Substitutions in a nanobody against an Ancylobacter XRE-family protein

The target is a putative transcriptional regulator of the XRE family from Ancylobacter.

Target sequence: MPIPGFLCQAARTLLNVSQAWLWHQAAVSKKTINDFENGFLEPSDEIIGRIRRALEAGGAQFVFGEDVLGVVVYRSNEEESLSSRSAKRRTR

Starting nanobody, numbered sequentially along the chain: QVQLVESGGGLVQPGGRLRLSCAASGFTFSSYIMQWYRQSPGTERELVAAISPDGSLTDYGDSVKGRFTISRDNAKTTVYLEMNSLKPEDTATYYCSADSGNIEYWGRGTQVTVSS

All structures and binding changes here are computed predictions, not measurements.

Mutant 1. With D59L, predicted binding comes out far weaker than for the starting design. In the binder's CDR2, D59 rests against target W23 and S29 and hydrogen-bonds to the backbone of target K30. The mutant cannot be placed reliably on the target. Leucine has no polar group, so losing that hydrogen bond is a likely cause. The starting design remains the running best.

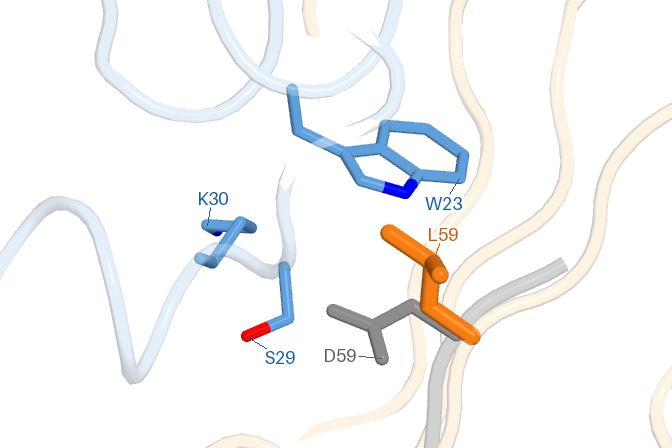
D59L overlaid on the earlier pose near target W23, S29 and K30, with the old side chain gray, the new one orange and target residues blue. These views use one predicted model apiece and draw its polar contacts as dashes; the description keeps to bonds found in a majority of the models.

Mutant 2. The prediction for L57F is strongly affinity-reducing. L57, in CDR2, lies against the helical target residues W23 and H24, whereas F57 only grazes W23. A new contact between binder D99 and target A20 does not make up the difference. The rigid phenyl ring probably cannot settle against this surface as leucine does, and the substitution is dropped.

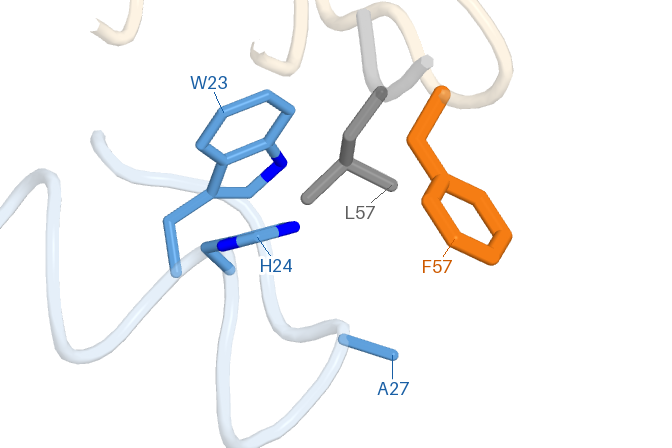
L57F with target W23, H24 and A27.

Mutant 3. I103Y leaves the modelled hold on the target about as it was. In CDR3, I103 touches target A87, while the longer tyrosine meets target R90 instead. Binder N102 also trades its packing on target N16 for a hydrogen bond to that residue's backbone. These exchanges appear to be roughly even, and I103 is retained.

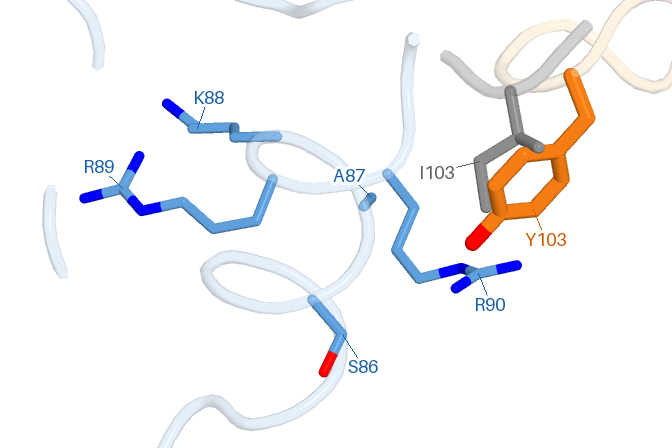
I103Y with target residues S86 through R90.

Mutant 4. With Y32I, T58D and N102G, computed binding is far weaker than for the running best. Beforehand, Y32 in CDR1 has no lasting target contact, T58 in CDR2 only brushes target W23, and N102 in CDR3 leans on target N16. The mutant has no dependable pose. Removing the N102 side chain could matter, but so could a change in either of the other loops. None of the three is kept.

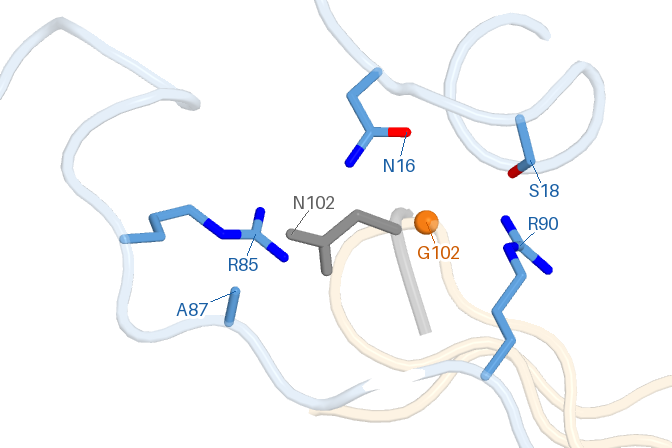
N102G overlaid on the earlier pose, with target N16, S18, R85, A87 and R90.

Mutant 5. G101S is predicted to be strongly affinity-reducing. G101, in CDR3, forms a backbone-to-backbone hydrogen bond with S18 in a target loop, and with serine no convincing complex emerges. Serine keeps the same backbone groups, so the likely trouble is either crowding by its side chain or the loss of a conformation that glycine adopts more easily. G101 stays.

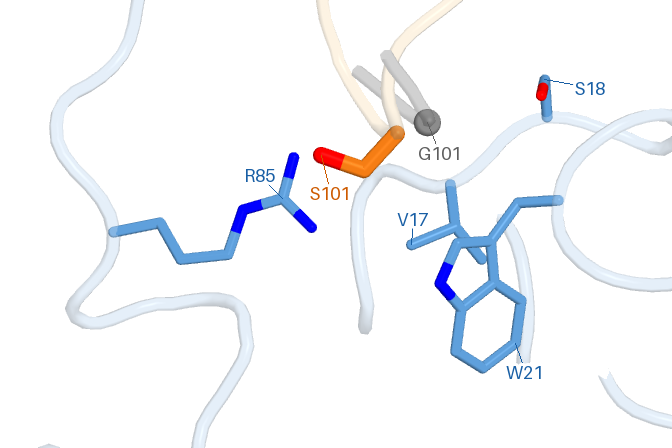
G101S overlaid on the earlier pose, with target V17, S18, W21 and R85.

Mutant 6. T58V, G101A and N102V together leave the predicted hold much looser than that of the running best. The binder positions involved are those that skim target W23, bond to the S18 backbone and touch N16, respectively. The mutant's placement is uncertain. After mutant 5, even a methyl group at 101 is suspect, although this combination does not isolate it. The set is discarded.

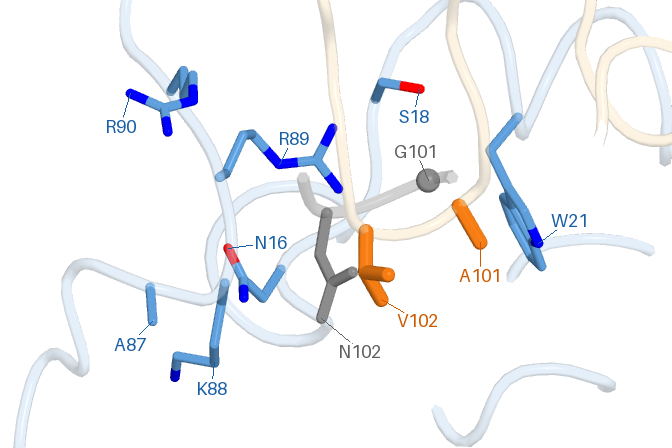
G101A and N102V with target N16, S18, W21 and A87 through R90.

Mutant 7. With I51A, modelled binding comes out about equal to the running best. This CDR2 position makes only glancing contact with target W23, whether it is isoleucine or alanine. Binder D62 picks up a contact with target K31, without evident benefit. The bulk of I51 seems to contribute little to the interface, and the running best is unchanged.

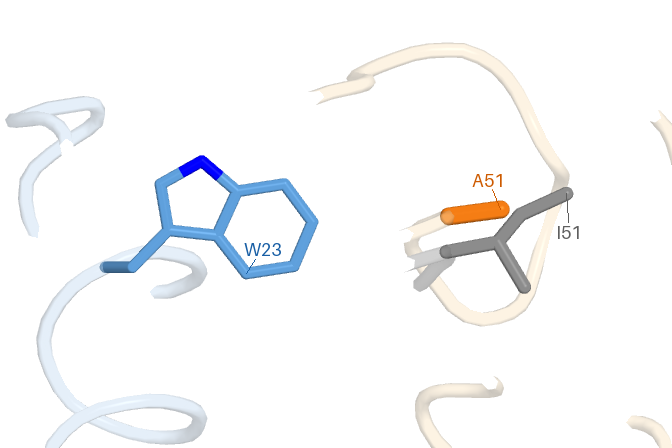
I51A with target W23.

Mutant 8. The combination of S52A, T58V and D59E, all in CDR2, is predicted to be affinity-enhancing. A52 sits against target H24 as serine did, and V58, like threonine, scarcely reaches target W23. E59 preserves the contacts with target W23 and S29 and the bond to the K30 backbone, and adds a hydrogen bond to W23 and packing against K30. Binder L57 loses touch with H24. Glutamate's extra reach is a plausible source of the gain, but no substitution here is tested alone. All three enter the new running best.

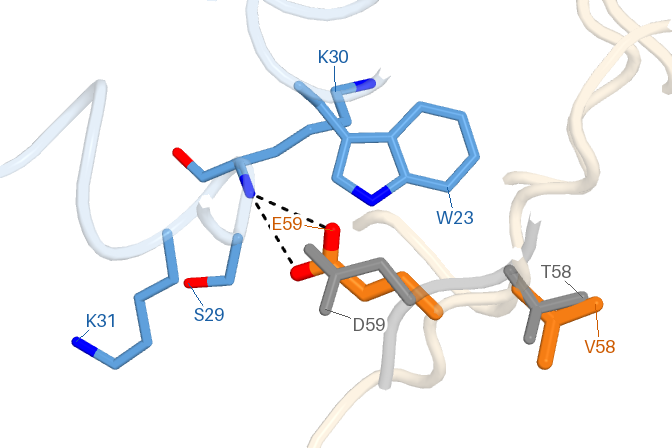
D59E and T58V with target W23, S29, K30 and K31.

Mutant 9. E59K, G101E and I103V leave the computed hold far looser, and the running best stands. E59 had been hydrogen-bonded to target W23 and the K30 backbone, and G101 to the S18 backbone, while I103 has no persistent contact in the running best. No reliable pose remains. Lysine reverses the charge near target K30 and K31, and glutamate puts a large side chain in place of glycine. Either might be enough to disrupt the complex.

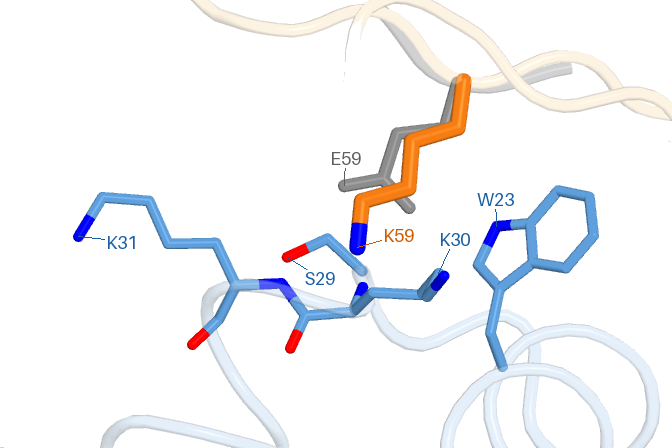
E59K overlaid on the earlier pose, with target W23, S29, K30 and K31.

Mutant 10. With A52T, G101N and I103T, predicted binding is much weaker than for the running best. A52 had rested on target H24 and G101 had paired with target S18, with I103 largely uninvolved. The mutant finds no well-defined position. A branched threonine might crowd H24, but replacing G101 could account for the result by itself. Nothing is carried forward.

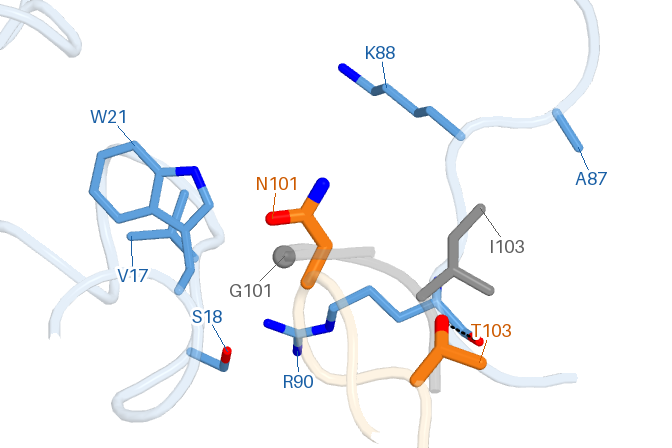
G101N and I103T with target V17, S18, W21, A87, K88 and R90.

Mutant 11. P53R, D99S and G101I are jointly predicted to be strongly affinity-reducing. P53, in CDR2, normally meets target H24, while D99 and G101, in CDR3, both hydrogen-bond to target S18. The modelled complex is too uncertain to show new contacts. Altering both partners of S18 probably undermines CDR3's attachment, though arginine at 53 may also contribute. The set is rejected.

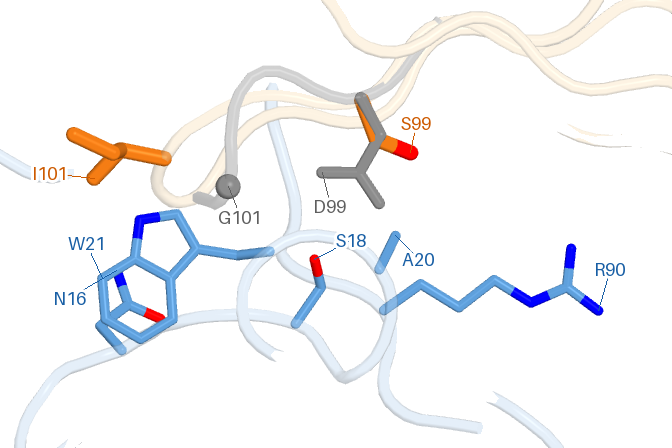
G101I and D99S overlaid on the earlier pose, with target N16, S18, A20, W21 and R90.

Mutant 12. P53I leaves the expected hold much looser than that of the running best. Isoleucine still packs against target H24, as proline does, and binder D99 gains a contact with target A20, so the contacts do not explain the loss. Proline's ring restricts the backbone and may keep CDR2 in a shape that suits the target helix. P53 is retained.

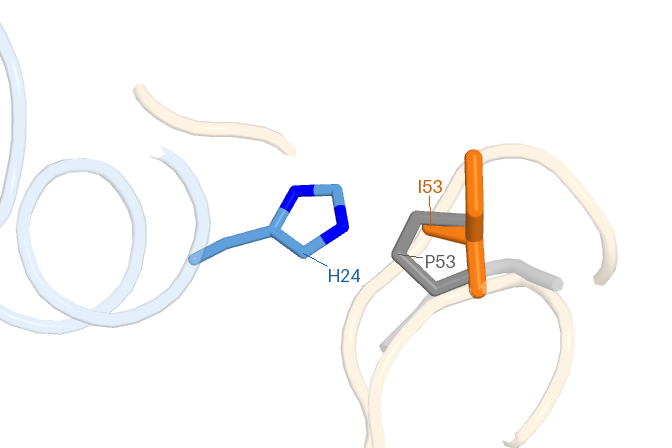
P53I with target H24.

Mutant 13. With L57M, computed binding comes out stronger than for the running best. By now L57 contacts only target W23. Methionine keeps that contact, recovers H24 and extends to A27 in the adjoining target loop. Its long, unbranched side chain can probably follow a surface that the stiff phenylalanine of mutant 2 fitted poorly. M57 joins the running best.

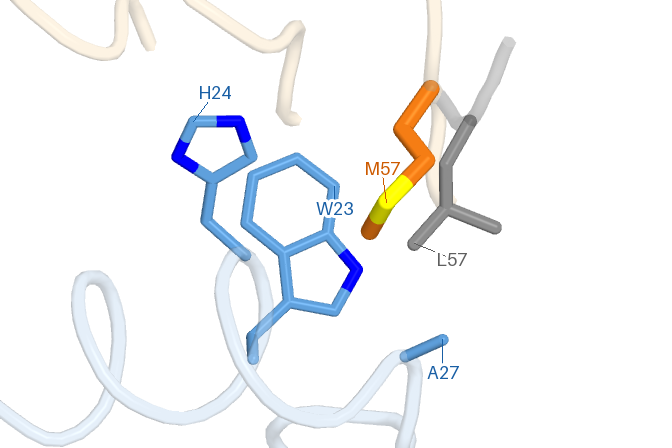
L57M with target W23, H24 and A27.

Mutant 14. The prediction for A50G is affinity-enhancing. A50, in CDR2, presses against target W23, whereas glycine hardly touches it. The hydrogen bonds from binder Q35 in CDR1 and Y37 in the framework to target K30 disappear, as does the one between binder E59 and target W23. These losses offer no explanation for a gain. Removing the methyl group may ease crowding beside the tryptophan, but that is conjecture. G50 is carried forward.

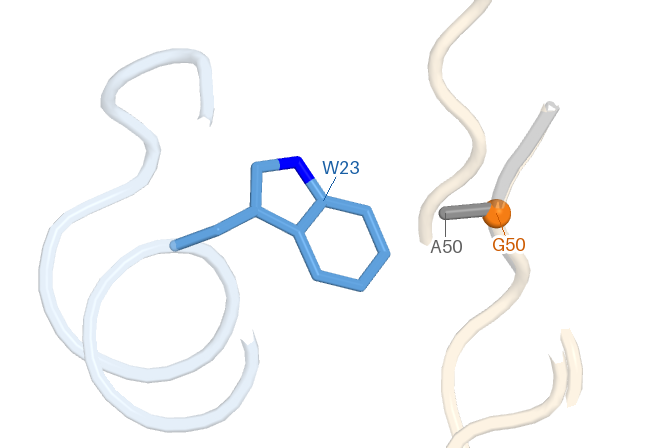
A50G with target W23.

Mutant 15. I33V, I51V and N102G leave the predicted hold far looser, and none is adopted. I33, in CDR1, spans target A20, W23 and H24, while I51 just skims W23 and N102 touches N16. The mutant yields no trustworthy pose. Since position 51 tolerated alanine earlier, the shorter side chain at 33 or the missing one at 102 seems the likelier cause. N102G also appears in mutant 4, but is never tested alone.

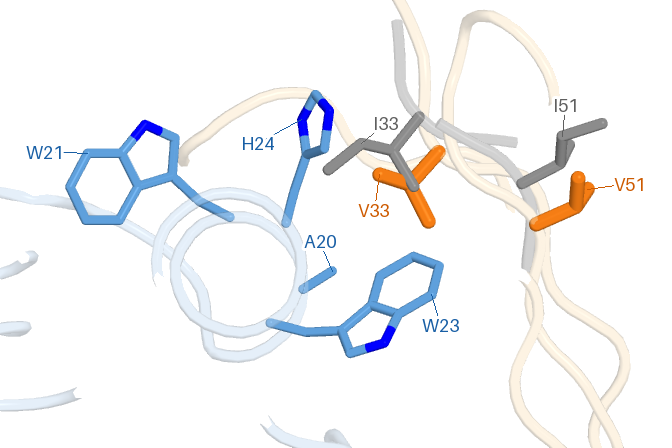
I33V and I51V with target A20, W21, W23 and H24.

Mutant 16. With P53G, modelled binding comes out weaker than for the running best. Proline's contact with target H24 is lost and glycine makes no stable replacement, although binder D99 again meets target A20. Isoleucine kept the H24 contact yet fared worse still, so proline's value probably lies in its shape and backbone restraint as well as its packing. P53 stays.

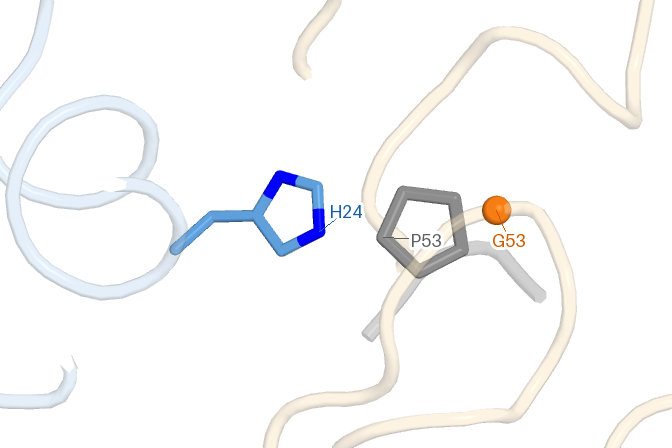
P53G with target H24.

The best design overall is mutant 14, carrying A50G, S52A, L57M, T58V and D59E, all in CDR2. It is predicted to bind far more strongly than the starting design, with a confidently modelled interface.

Final sequence: QVQLVESGGGLVQPGGRLRLSCAASGFTFSSYIMQWYRQSPGTERELVAGIAPDGSMVEYGDSVKGRFTISRDNAKTTVYLEMNSLKPEDTATYYCSADSGNIEYWGRGTQVTVSS

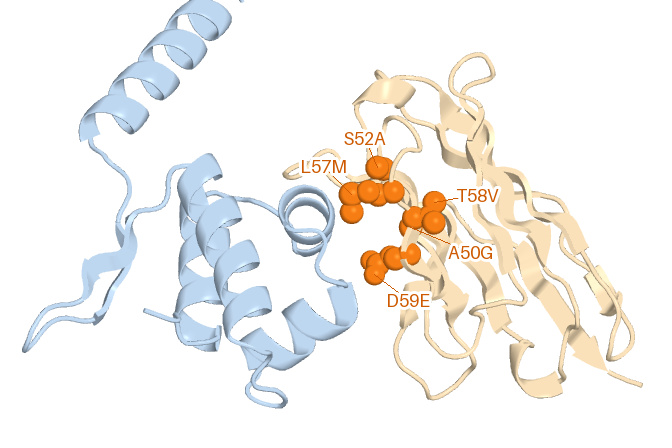
The final complex, with the target pale blue, the binder pale orange and side chains that differ from the start shown as orange spheres.

The predictions favor a binder that covers the target's helical patch of A20, W23 and H24 with well-fitted nonpolar side chains. Binder I33 spans this patch, A52 and P53 meet H24, and a flexible methionine at 57 reaches across W23 and H24 to A27. Glycine is preferred to alanine at 50, beside W23. Extra hydrophobic bulk is no guarantee of improvement: phenylalanine at 57 is disfavored, as are both tested replacements for P53.

Polar contacts flank that patch. On one side, the predictions favor an acidic residue at binder position 59 bonding to the target K30 backbone, with glutamate in the best design and framework L47 resting on K30. Leucine at 59 should be avoided, and lysine is suspect. On the other side, binder D99 and the G101 backbone bond to target S18, and N102 touches N16. Every mutant that replaces G101 loses a reliable pose, although only serine is tested alone, so glycine is the choice to preserve. Binder positions 51 and 103 look more permissive, and the hydrogen bonds from Q35 and Y37 to target K30 appear dispensable.